Mutating a helical minibinder against an ant venom allergen domain protein

The surface covered by the binder included a helical stretch rich in leucine, isoleucine and valine, with basic residues at one end and more polar ground beyond the other. It belonged to a Sol i 2/4 ant venom allergen domain-containing protein from Formicinae. The structures and binding effects described here were all computed, so they are plausible estimates rather than measurements.

Target sequence: MRNSCIEVQGKTRISASVFQNRKMKILVLVACLLTISYAGDPQILQAFYDNYGNCRNELNVPEWTPEVTKCMLQHDELIDEQGIIKKEELLTKFENIISDETNLSQAKEIVSTCYDQAYQGSGSNDEKTITTIQCAMHVNDLFDKLQ

The starting binder, 94 residues arranged in two helices: GEAERRLIRKLIRALEKKVRKATRNFRELMRLSGKSFKRQLKLAAKLPKSKRAAKRRAVEANYARQAATKTRFFLARATQLRIAIRQLEELLAE

Each variant was compared with the parent sequence, meaning the best design up to that point. Residues of the target are marked as such, and all others belong to the binder.

The first variant combined N25Q and Q80L, and predicted affinity stayed about the same. Position 25 on helix 1 still lay against target I44, and position 80 on helix 2 against target L33. Although R77 picked up a contact with target Y38, neither mutation was kept.

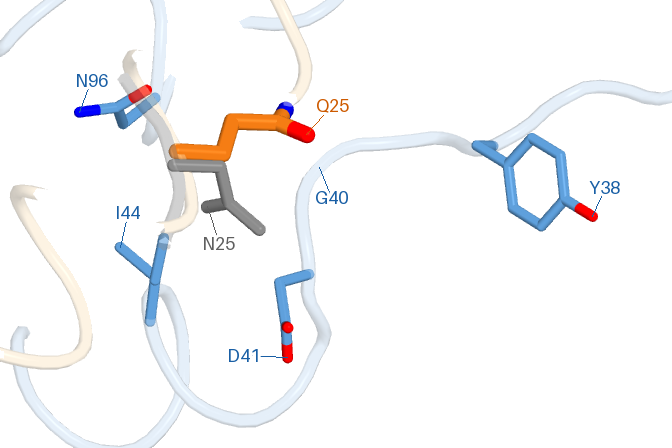
N25Q near target D41 and I44, with the old side chain in gray, the new one in orange and target residues in blue. The close-ups each come from a single predicted structure, whose polar contacts are dashed; the discussion ignores those that don't recur across predictions.

L88F, on helix 2, was predicted to impair binding. The leucine had rested on target V30, whereas the phenylalanine variant could not be placed reliably on the target. An aromatic ring may have been too bulky for this spot, and leucine stayed.

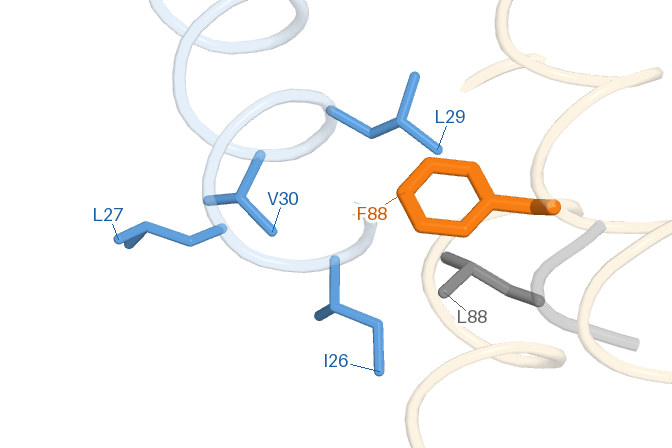
L88F beside target I26, L27, L29 and V30.

K35Y together with L88W was disfavored by the calculation. In the parent sequence, K35 on helix 1 donated a hydrogen bond to the backbone of target H75, and L88 touched target V30. The variant had no dependable binding geometry and was dropped. Crowding at position 88 would again fit, though K35Y may have contributed.

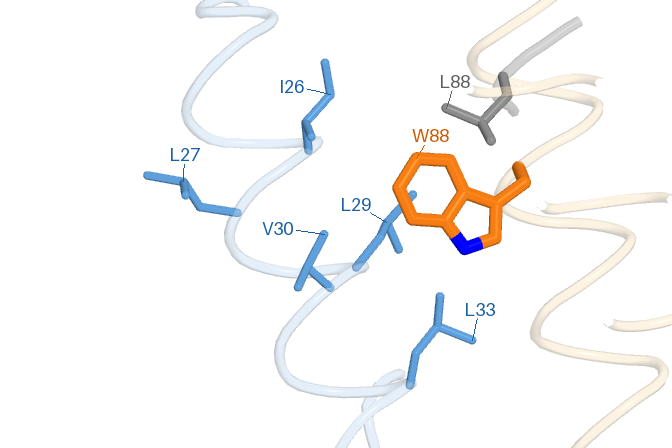
L88W beside target I26, V30 and L33.

Pairing N25H with F73H made little difference to the modelled interaction. H25 kept the contact with target I44 and also reached target G40 and D41, while position 73 on helix 2 had no consistent partner before or after. R24 and L32 gained contacts too, but touching more of the target brought no predicted advantage, and the parent sequence stood.

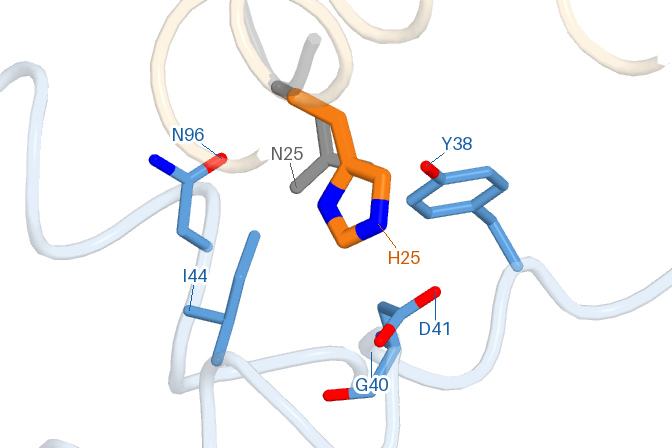
N25H near target G40, D41 and I44.

R31N, on helix 1, was expected neither to help nor to hurt, and was not adopted. The arginine had formed a hydrogen bond to the backbone of target D76 while sitting near the positive charge of target K93. Asparagine did neither, so the loss of an attraction and a repulsion may have balanced out.

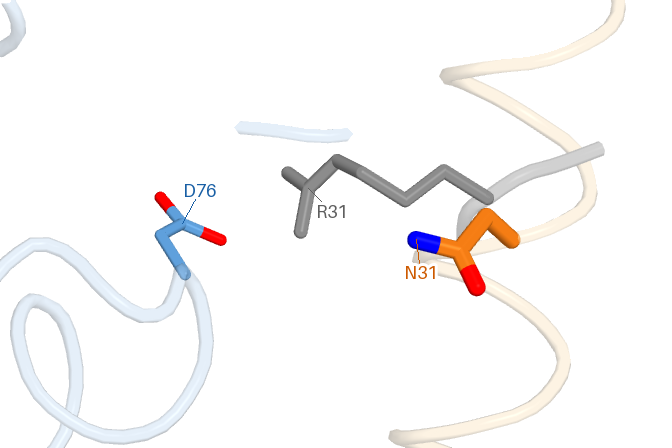
R31N with target D76.

With R77Q and Q80P, both on helix 2, the modelled interaction became much stronger. R77 had only grazed target L33 and I36, whereas Q77 made a hydrogen bond to target Q43. Proline gave up most of the contact between position 80 and target L33. On helix 1, L32 and Q40 gained contacts with target E77 and N54 respectively, and K35 formed a salt bridge with target E77. Proline can bend a helix and may have helped reseat the binder, but neither mutation was tried alone. Both entered the parent sequence.

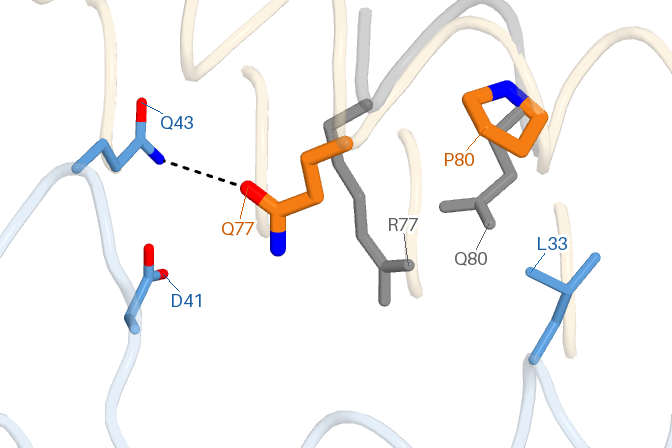
R77Q and Q80P near target L33, D41 and Q43, with the old binder superimposed on the new pose.

Predicted affinity was lower for Q40K, on helix 1. The glutamine had lain against target N54, but lysine found no lasting partner and the binder shifted. K18 and R24 made new contacts, while L29 left target A47 and R31 lost a salt bridge with target E77. The neutral amide apparently suited the parent's arrangement better, and it was retained.

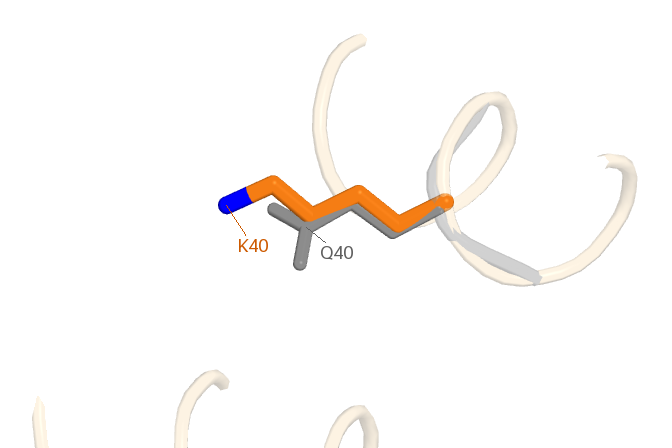
Q40K, with the old binder superimposed on the new pose.

L11I, on helix 1, left predicted binding essentially unchanged. Leucine had sat against target V30, while isoleucine only brushed target V30 and L34. The model seemed to tolerate a looser fit from a similarly hydrophobic side chain, and the parent sequence kept L11.

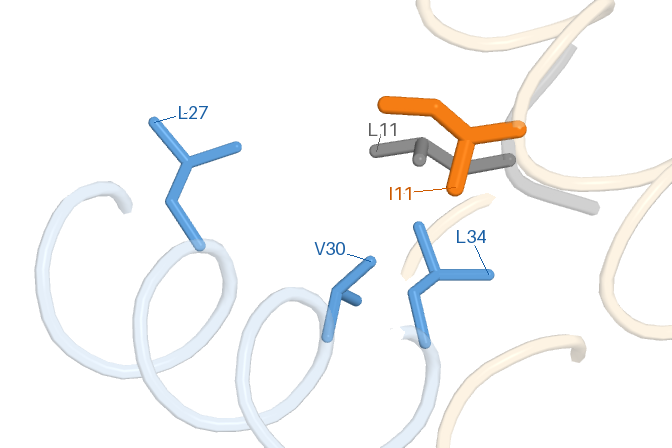
L11I beside target L27, V30 and L34.

The calculation strongly disfavored T69L, on helix 2. Threonine had contacted target Q46, but leucine had no stable contact and the binder moved. K18 and K21 gained hydrogen bonds to the target backbone, while L29 parted from target A47 and R31 from target E77. The larger, nonpolar side chain may not have fitted beside target Q46, and T69 remained.

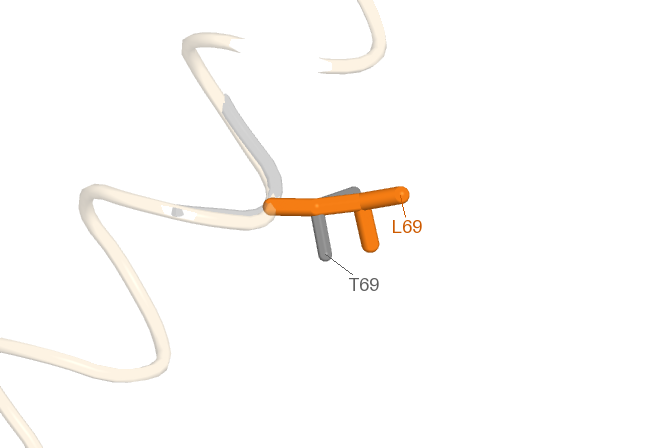
T69L, with the old binder overlaid on the new pose.

L11K combined with L43R was expected to hurt binding badly. These helix 1 leucines had touched target V30 and E58 respectively, and without them the model gave no trustworthy placement. A charge against the hydrophobic target V30 is a plausible cause, but the two effects could not be separated. Both mutations were discarded.

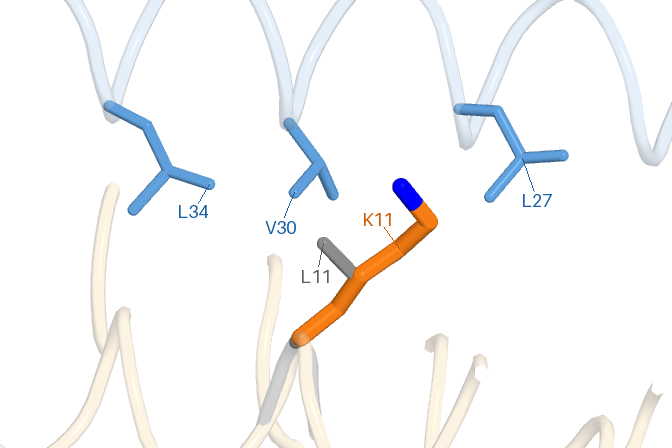
L11K near target L27, V30 and L34, with the variant overlaid on the earlier design's pose.

N25E, on helix 1, was predicted to improve binding greatly. Asparagine had made only glancing contact with target D41, Q43 and I44. Glutamate sat near the negative charge of target D41, which would ordinarily be unfavorable. Elsewhere, Q77 settled against target Q43 and Q40 lost its contact with target N54. These contacts did not explain the size of the gain. N25E was carried forward alongside R77Q and Q80P.

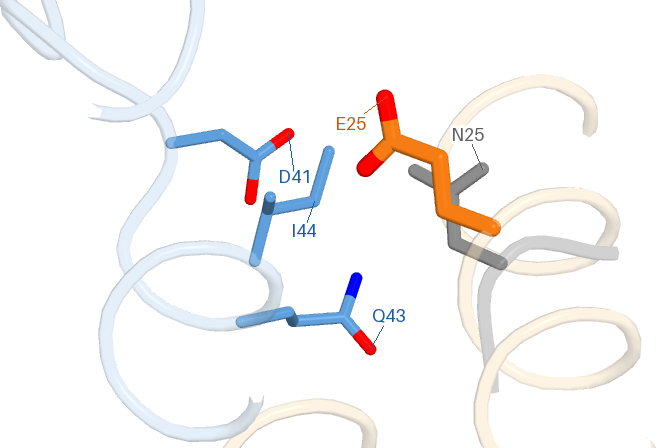
N25E near target D41, Q43 and I44.

The helix 2 mutation L81M was neutral in the calculation. Methionine covered target L33 as leucine had, consistent with their similar size and hydrophobicity. L15 gained a contact with target L33, Q77 fitted less closely against target Q43, and the mutation was set aside.

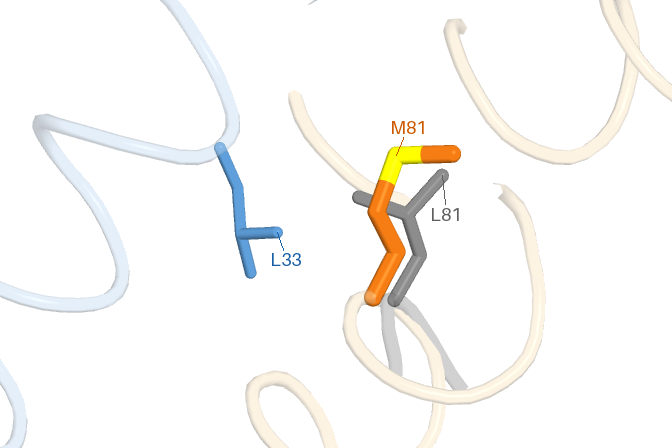
L81M beside target L33.

N62Y, on helix 2, made the modelled interaction much weaker. Asparagine had formed a hydrogen bond with target N54, and tyrosine offered no steady contact in its place. L29, L32 and Q66 also lost contacts with target A47, E77 and D50 respectively. The short amide, which stayed in the parent sequence, probably helped seat both helices on this polar region.

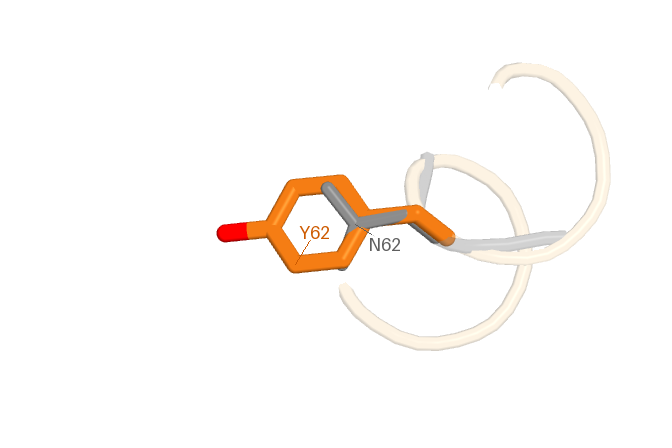
N62Y, with the old binder superimposed on the new pose.

Predicted affinity was higher with F73L, on helix 2. Phenylalanine had lain against target P42 and Q46, while leucine lay against target Q43 and Q46. A smaller aliphatic side chain may have fitted these glutamines better than a ring, in keeping with the lack of gain when F73H accompanied N25H in an earlier parent. F73L joined the parent sequence.

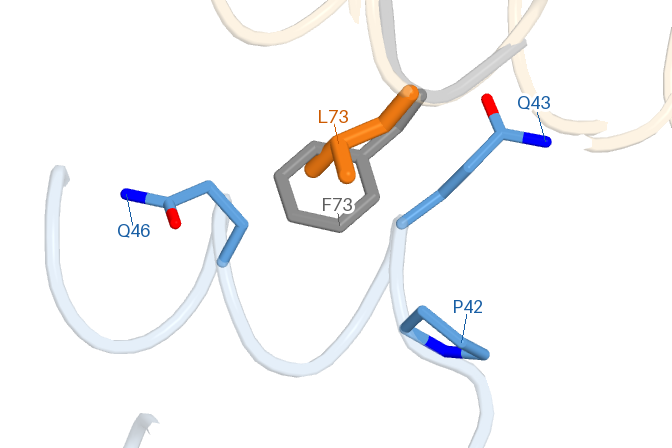
F73L beside target P42, Q43 and Q46.

K35L with L81N had no clear effect on predicted binding and was not kept. Position 35 lost its salt bridge with target E77, and position 81 lost most of its contact with target L33, while the backbone of A22 gained a hydrogen bond to target Q43. Either the lost contacts mattered little or other changes offset them.

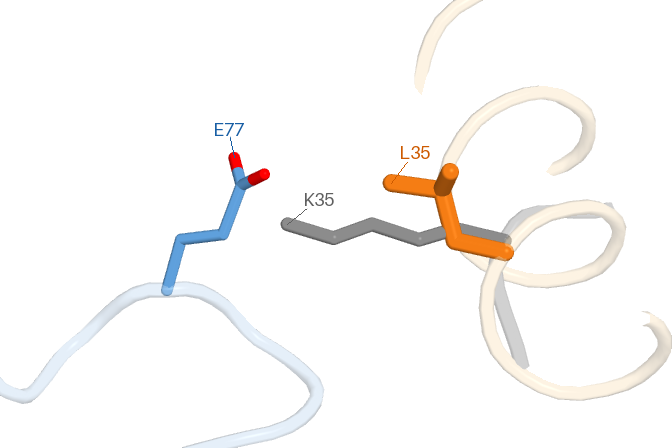
K35L with target E77.

For L81F, the modelled interaction was about as strong as before, so leucine stayed. The ring took over the contact with target L33, the A22 backbone bonded to target Q43, and L91 reached target K23. Taken with the methionine and asparagine variants, this suggested that position 81 was permissive.

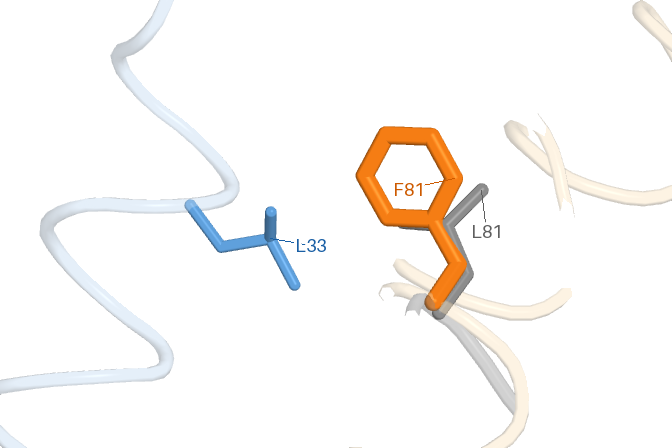
L81F beside target L33.

A53K, on helix 2, was neither favored nor disfavored by the calculation. Neither side chain engaged the target consistently, which probably explains the indifference. L91 again reached target K23, and the parent sequence was unchanged.

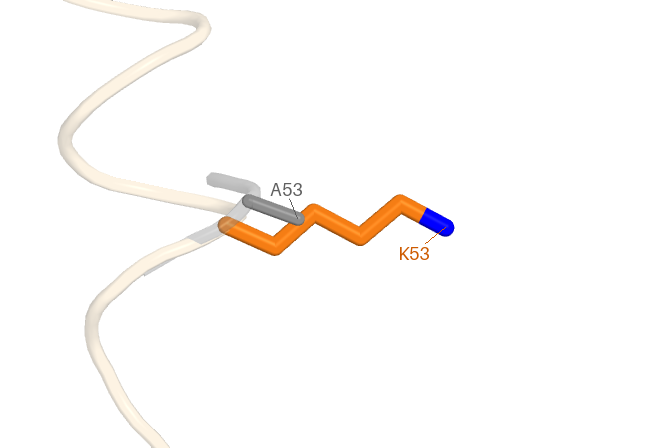
A53K on the binder.

E4Q, on helix 1, left predicted affinity about level and was not adopted. A salt bridge with target K23 became a hydrogen bond to the same lysine, which L91 also touched. A neutral polar partner appeared to serve as well as a charged one.

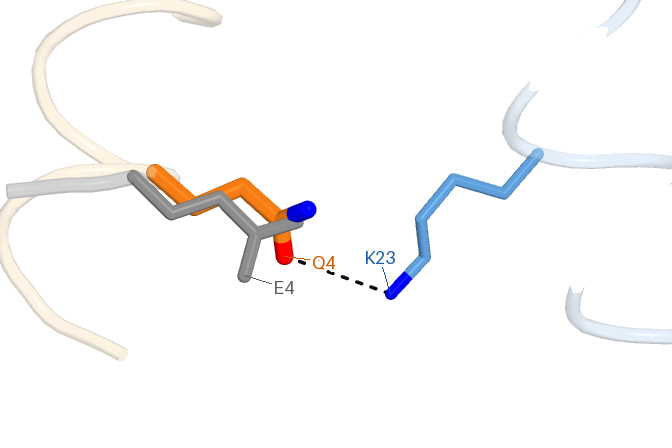
E4Q with target K23.

The best design overall carried N25E, F73L, R77Q and Q80P, and was predicted to bind far better than the start.

Final sequence: GEAERRLIRKLIRALEKKVRKATREFRELMRLSGKSFKRQLKLAAKLPKSKRAAKRRAVEANYARQAATKTRLFLAQATPLRIAIRQLEELLAE

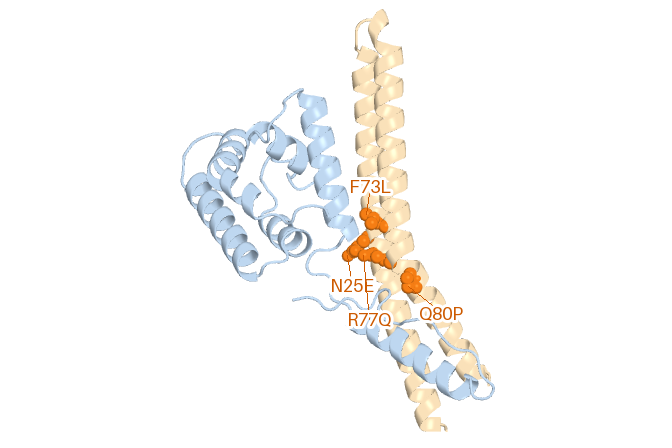
The final complex, with the target in pale blue, the binder in pale orange and side chains that differ from the start as orange spheres.

The predictions favored a binder that matched two kinds of surface. Along the hydrophobic stretch formed by target I26, V30, L33 and L34, the interface was carried by the aliphatic residues L11, A14, L15, L81, L88 and L91. At its basic end, E4 paired with target K23, and E90 and E94 with target R22.

On the more polar surface, the predictions favored leucine at 73 and threonine at 69 against target Q46, asparagine at 62 bonding to target N54, and glutamine at 40, which ended up bonded to target E58. They also favored glutamine at 77, facing target Q43, in combination with proline at 80, and glutamate at 25 for reasons the contacts left unclear. Around these, L29 lay against target Q43, I44 and A47, while R31, K35, R39 and K70 supplied positive partners for the target's acidic E77, E58 and D50.

Positions 4, 35, 53 and 81 tolerated the mutations tried. The calculations argued against an aromatic ring at 88, tyrosine at 62, leucine at 69, lysine at 40, and replacing both L11 and L43 with positively charged residues.